The target was a bacterial DUF302 domain-containing protein. Its site combined a helical face rich in charged side chains with neighbouring strands.

Target sequence: MAEDGLITAQSRFGVTETIDRLAEAIERSGLHVFTRIDHAAGARDVGASLRPTELLIFGNPRGGTPLMQDRQLAGIDLPLKALAWEDEDGKIWLSYNDPHWIAERHGLGETSRATVAAMAAGMKKMIAAAAGMDQS

The starting design was an 83-residue helical minibinder: QDQAGEFFQELSSLFDSGESPEVVAEAIEELAAALEEIEAEVARLAESGEPGSAYEYQQAAYERNRLEVLLGIFVRRYERELQ

A model of the two together, with the target as the first chain:
Amino acid sequence: MAEDGLITAQSRFGVTETIDRLAEAIERSGLHVFTRIDHAAGARDVGASLRPTELLIFGNPRGGTPLMQDRQLAGIDLPLKALAWEDEDGKIWLSYNDPHWIAERHGLGETSRATVAAMAAGMKKMIAAAAGMDQS
Amino acid sequence: QDQAGEFFQELSSLFDSGESPEVVAEAIEELAAALEEIEAEVARLAESGEPGSAYEYQQAAYERNRLEVLLGIFVRRYERELQ
Repeated sequence: MAEDGLITAQSRFGVTETIDRLAEAIERSGLHVFTRIDHAAGARDVGASLRPTELLIFGNPRGGTPLMQDRQLAGIDLPLKALAWEDEDGKIWLSYNDPHWIAERHGLGETSRATVAAMAAGMKKMIAAAAGMDQS
Repeated sequence: QDQAGEFFQELSSLFDSGESPEVVAEAIEELAAALEEIEAEVARLAESGEPGSAYEYQQAAYERNRLEVLLGIFVRRYERELQ
């Protein structure tokens, strides 16, 4: 379990394509993409530069609502999100909050355990598809 | 009704089945037209002073955001795979 709660995978694709692939995997799984934020574009809007960095926000009420019924404050970490980013060496990464870390942070109880496990398993599959780790 | 979800299912299926670039391009143009329509709806609701239009505005803006994300995805996929 990572101390900071972040799980990171290397992507075979550029930042934009990594997020495109993630968004497709999310929609195929029956979840919804809510919004996409291009942080590098935001930096340019204020006259700064930032290596490619894009955030995707996604989920559905079916998964998130039971967690907030357990501990309402868990909503500060929902819906789920993932960040694709280019490091200084040109490598592309895809990072997200570990749902188990969210559960520990908020002290979620036994009633949330199955939901948290399903979220963690689903994230792992979608991240792998997005990053190209499950392609033949 | 989830208009964005319907476009996703249609376009995803067209790409997966290997449809001709012309058929895929027509479907992408339909998505672009739907985005233009919802953008006009969002603008109309933003100018409205009617009670209760704030909820309608939020719903339209939510759908606009989803359509915009999907349009970008499928335009870029077209460029990578069919051009």

Binder helix 3 presented Ile73, Arg76, Arg77 and Arg80 to the target helix, and Tyr62 and Arg66 towards a strand, while helix 1 contributed Phe8, Ser12 and Asp16. All structures and binding changes were computed predictions, not measurements. Each trial made swaps in the best binder so far, termed the reference.

## Trial 1

Aspartate 2 was changed to tyrosine and arginine 80 to asparagine. Asp2 had grazed target His32, and Arg80 had formed salt bridges with target Glu17 and Asp20. The swaps appeared to impair predicted binding. Neither new residue held a contact, and the lost bridges, which short, neutral asparagine cannot make, were the likely cause.

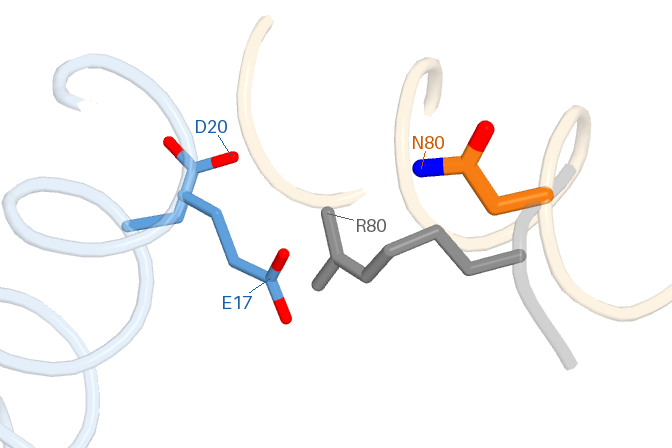
Arginine 80 to asparagine near target Glu17 and Asp20, with the old side chain gray, the new orange and target residues blue. Throughout, dashed lines are the polar contacts of just the one model drawn; the discussion ignores those that don't recur across predictions.

## Trial 2

Alanine 27 was changed to valine, glutamate 29 to arginine and valine 69 to isoleucine. Only Val69 had reached the target, brushing its Val33 and Arg36. Together the swaps were predicted to disfavor binding. Ile69 packed against target Val33, Thr35 and Arg36, but binder Phe8 lost its contacts while Phe15 gained some, suggesting that helix 1 had shifted.

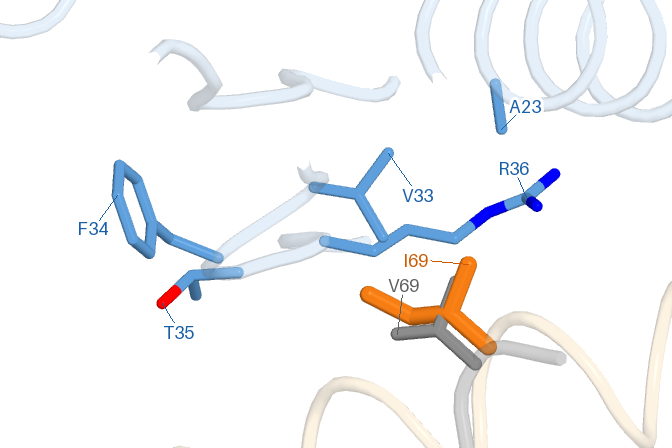
Valine 69 to isoleucine near target Val33, Thr35 and Arg36.

## Trial 3

Valine 24 was changed to lysine and isoleucine 38 to leucine, both in helix 2 without steady target contacts. With these in place, the modelled binder underperformed the reference. The new residues also stayed off the target. Binder Ser12 lost its hydrogen bond to target Arg28, so any effect was presumably indirect.

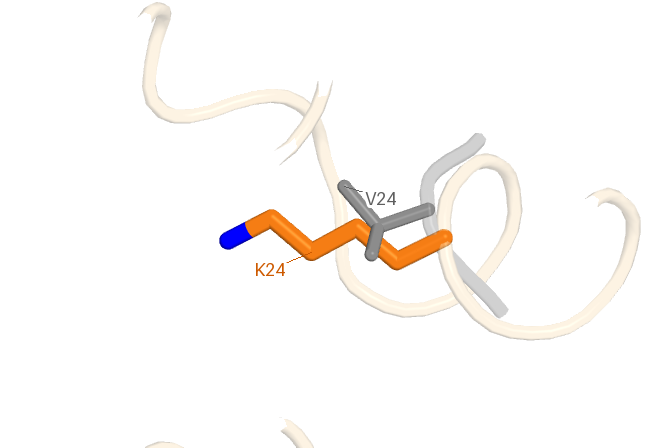
Valine 24 to lysine, with no target residue close enough to draw.

## Trial 4

Arginine 76 was changed to histidine and arginine 80 to tyrosine. Both had paired with target Asp20, and Arg80 also with target Glu17. The model indicated greatly impaired binding. It could not place the binder reliably, probably because two positive charges facing these acids were gone.

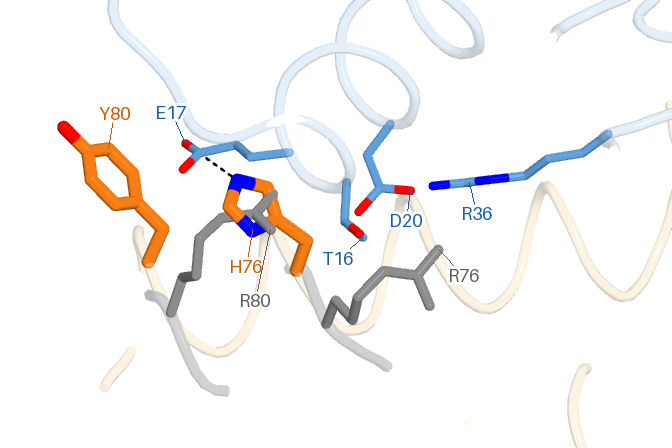
Arginine 76 to histidine and arginine 80 to tyrosine near target Glu17 and Asp20.

## Trial 5

Aspartate 2 was changed to lysine, phenylalanine 8 to tyrosine and isoleucine 73 to alanine. Asp2 had skimmed target His32, Phe8 had covered target Glu24, Glu27 and Arg28, and Ile73 had rested on target Asp20 and Glu24. The variant's predicted affinity sank far below that of the reference. Lys2 held no contact, while Tyr8 kept the packing and added a hydrogen bond to the target backbone. Ala73 lost target Glu24, perhaps being too small, and the binder's Ser12 hydrogen bond also disappeared.

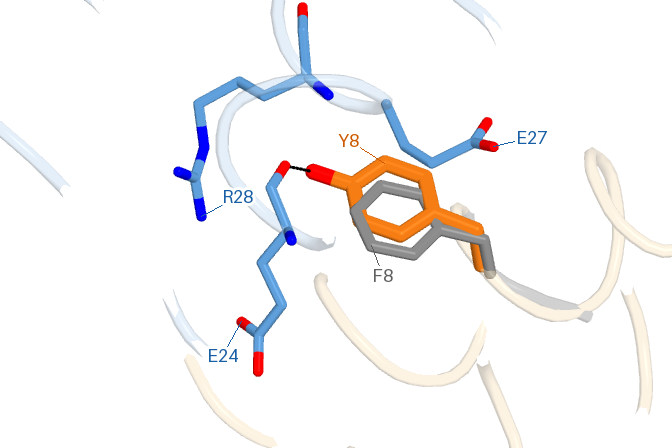
Phenylalanine 8 to tyrosine near target Glu24, Glu27 and Arg28.

## Trial 6

Phenylalanine 8 was changed to glutamine and arginine 66 to methionine. Phe8 had lain on the target helix, and Arg66 had engaged the target's Glu27 charge, His32 and Val33 backbone. If these swaps were made, binding would be expected to suffer severely. No dependable arrangement emerged, plausibly because ring packing and a salt bridge were removed together.

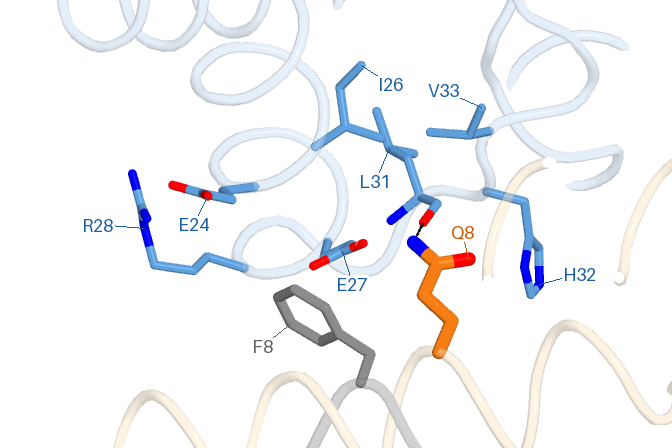
Phenylalanine 8 to glutamine near target Glu24, Glu27 and Arg28.

## Trial 7

Tyrosine 62 was changed to asparagine and isoleucine 73 to glutamine. Tyr62 had leaned on target Phe34, and Ile73 on target Asp20 and Glu24. The pair appeared to weaken modelled binding greatly. The binder's placement became uncertain, suggesting that a polar amide was a poor packing substitute at one or both positions.

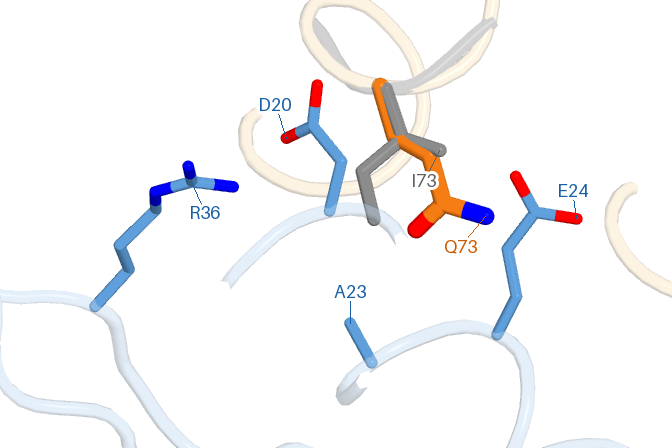
Isoleucine 73 to glutamine, overlaid on the earlier design's pose, near target Asp20 and Glu24.

## Trial 8

Glutamate 47 was changed to alanine, tyrosine 62 to methionine and arginine 66 to histidine. Glu47 had lacked a target partner, Tyr62 had met target Phe34, and Arg66 had spanned target Glu27, His32 and Val33. The swaps had a roughly neutral influence on predicted binding and were not kept. Met62 only grazed Phe34, while His66 packed against and hydrogen-bonded to Glu27, possibly compensating for the salt bridge.

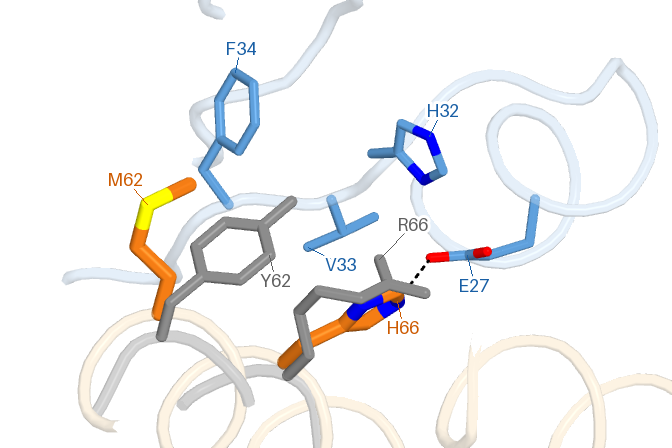
Arginine 66 to histidine and tyrosine 62 to methionine near target Glu27 and Phe34.

## Trial 9

Glutamate 68 was changed to lysine and valine 69 to isoleucine. Glu68 had made no steady contact, and Val69 had lightly touched target Val33 and Arg36. With both in place, the modelled binder outperformed the reference and replaced it. Lys68 stayed free, while the larger Ile69 settled against target Val33, Thr35 and Arg36. This fuller packing may have helped and been outweighed by other swaps in trial 2, although the charge reversal at 68 could also have contributed.

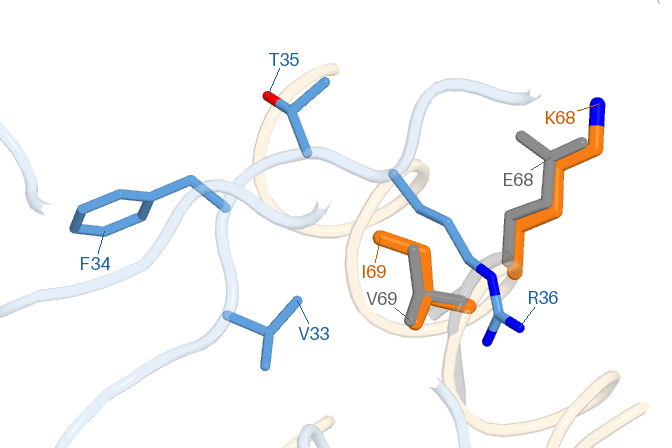
Valine 69 to isoleucine and glutamate 68 to lysine near target Val33, Thr35 and Arg36.

## Trial 10

Arginine 76 was changed to alanine and arginine 77 to tyrosine. They had formed salt bridges with target Asp20 and Glu24, respectively. The model returned sharply impaired binding. It found no reliable pose, again suggesting that the acidic helix needed positive partners.

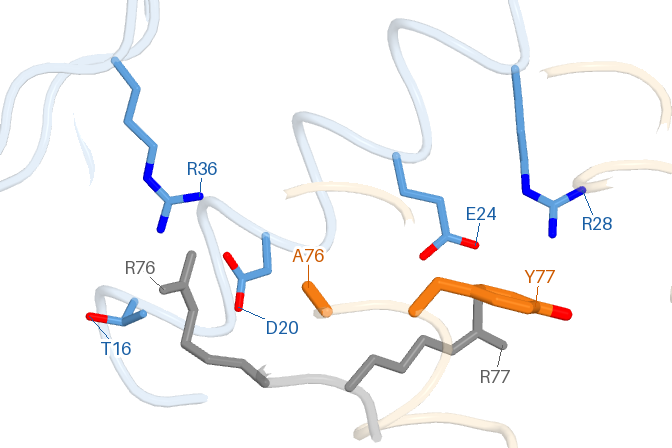
Arginine 76 to alanine and arginine 77 to tyrosine near target Asp20 and Glu24.

## Trial 11

Arginine 66 was changed to serine and arginine 80 to histidine. The first had paired with target Glu27, the second with target Glu17 and Asp20. Computed affinity fell far below that of the reference. Ser66 kept only the hydrogen bond to the target Val33 backbone, and His80 held no contact, pointing to the missing salt bridges.

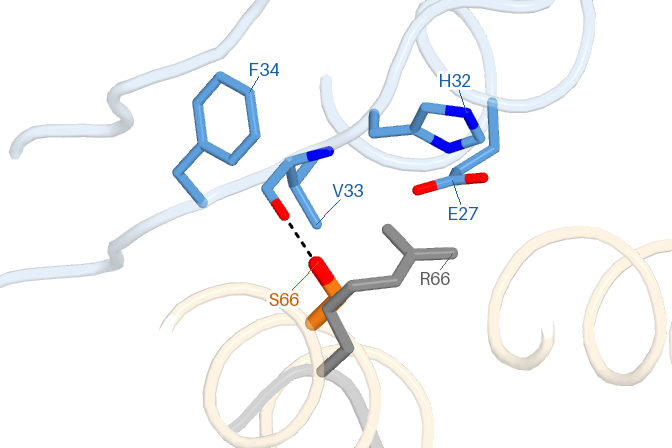
Arginine 66 to serine near target Glu27, His32 and Val33.

## Trial 12

Aspartate 16 was changed to glutamate, arginine 76 to histidine and arginine 77 to tyrosine. In this reference Asp16 just reached target Arg28, while the arginines bridged to target Asp20 and Glu24. Were these swaps made, binding would be expected to deteriorate greatly. The pose was unresolved, and lost charge pairing was again the likeliest explanation.

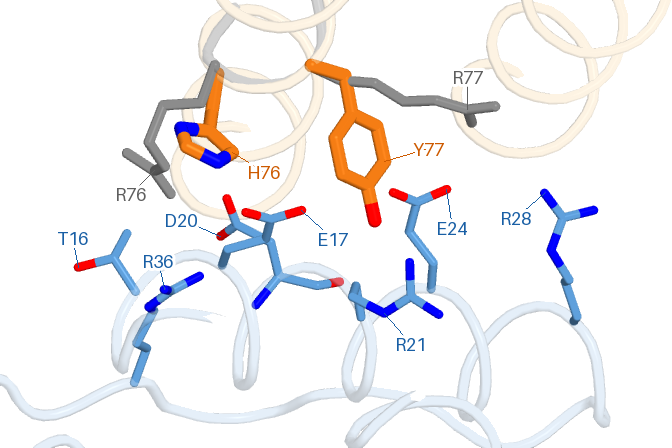
Arginine 76 to histidine and arginine 77 to tyrosine, overlaid on the earlier design's pose, near target Asp20 and Glu24.

## Trial 13

Glutamates 39 and 56 were changed to arginine, and isoleucine 73 to valine. Only Ile73 had contacted the target, at its Asp20 and Glu24. The swaps appeared to improve predicted binding and were carried forward. Val73 retained both contacts, the new arginines made none, and binder Arg66 lost its hydrogen bond to the target backbone. Contacts did not explain the gain, though a more positive binder might suit this acidic site.

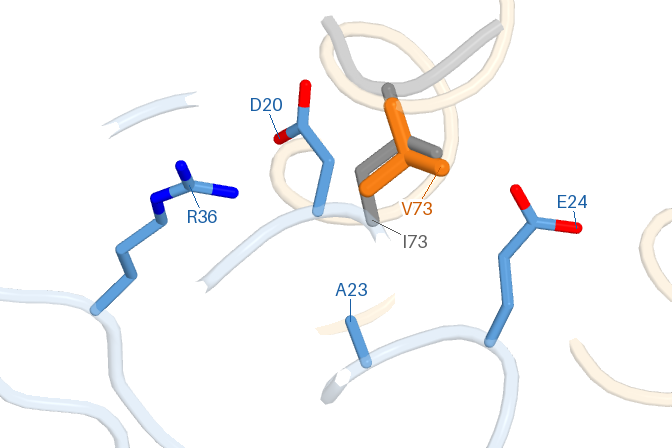
Isoleucine 73 to valine near target Asp20 and Glu24.

## Trial 14

Glutamine 3 was changed to asparagine and valine 75 to threonine, neither having steadily touched the target. The influence on computed binding was about neutral, and the reference stood. Both replacements also lay outside the interface, which probably explained the tolerance.

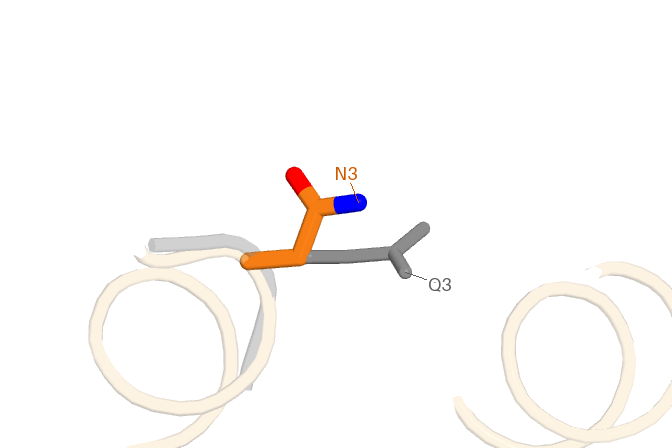
Glutamine 3 to asparagine, with no target residue close enough to draw.

## Trial 15

Tyrosine 55 was changed to alanine and tyrosine 62 to leucine. Tyr55 had no target partner, whereas Tyr62 in this reference lay against target His32 and Phe34, hydrogen-bonding to the former. With these swaps, the modelled binder surpassed the reference and succeeded it. Ala55 made no contact and Leu62 merely brushed Phe34, but binder Arg66 now packed against target Val33. Smaller side chains may have let helix 3 settle differently, though neither swap was tested alone.

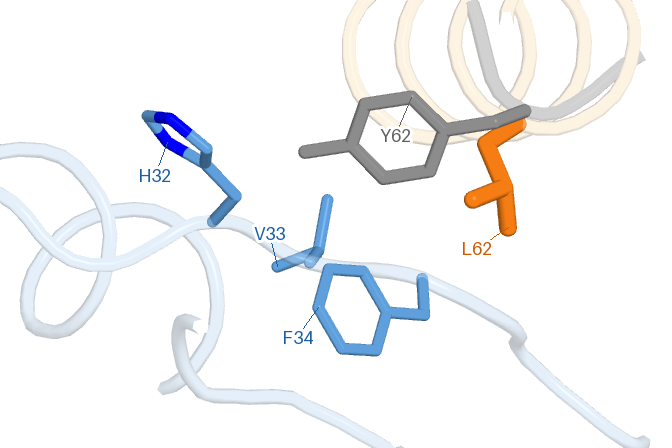
Tyrosine 62 to leucine near target His32, Val33 and Phe34.

## Trial 16

Phenylalanine 8 was changed to arginine, phenylalanine 74 to asparagine and arginine 77 to tyrosine. All had met target Glu24, through packing, a glancing contact and a salt bridge, respectively. The model reported much poorer binding. No trustworthy pose remained, perhaps because several interactions around Glu24 were disturbed at once.

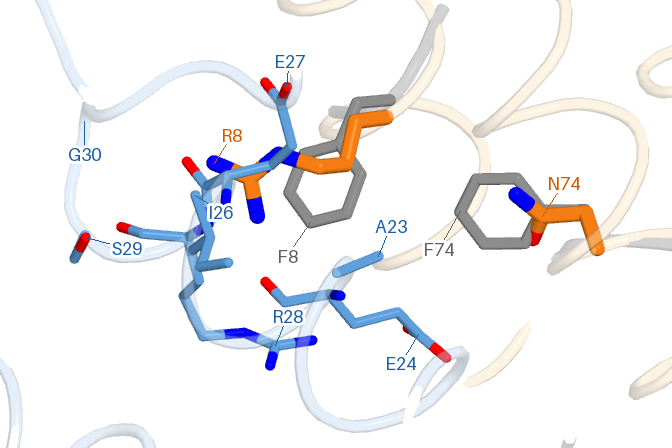
Phenylalanine 8 to arginine and phenylalanine 74 to asparagine, overlaid on the earlier design's pose, near target Glu24, Glu27 and Arg28.

## The final design

The best design came from trial 15, retained the swaps of trials 9 and 13, and was predicted to bind far better than the start: QDQAGEFFQELSSLFDSGESPEVVAEAIEELAAALEEIRAEVARLAESGEPGSAARYQQAALERNRLKILLGVFVRRYERELQ

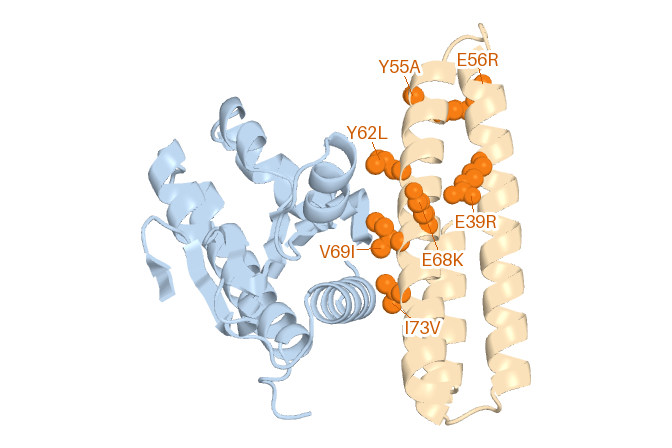
The final complex, with the target pale blue, the binder pale orange and side chains differing from the start as orange spheres.

The predictions favored arginines at binder positions 76, 77 and 80, facing target Glu17, Asp20 and Glu24, and a partner for target Glu27 at position 66, where arginine was retained and histidine tolerated in one combination. Around these they favored nonpolar packing: phenylalanine at 8 and valine at 73 on the target helix, and isoleucine at 69 on the strand. Position 62 did not need a ring, since leucine served.

The predictions argued against removing the arginines facing the acidic helix, or placing alanine or glutamine at 73, glutamine or arginine at 8, or asparagine at 62. Because every trial combined swaps, these preferences for individual positions remained inferences.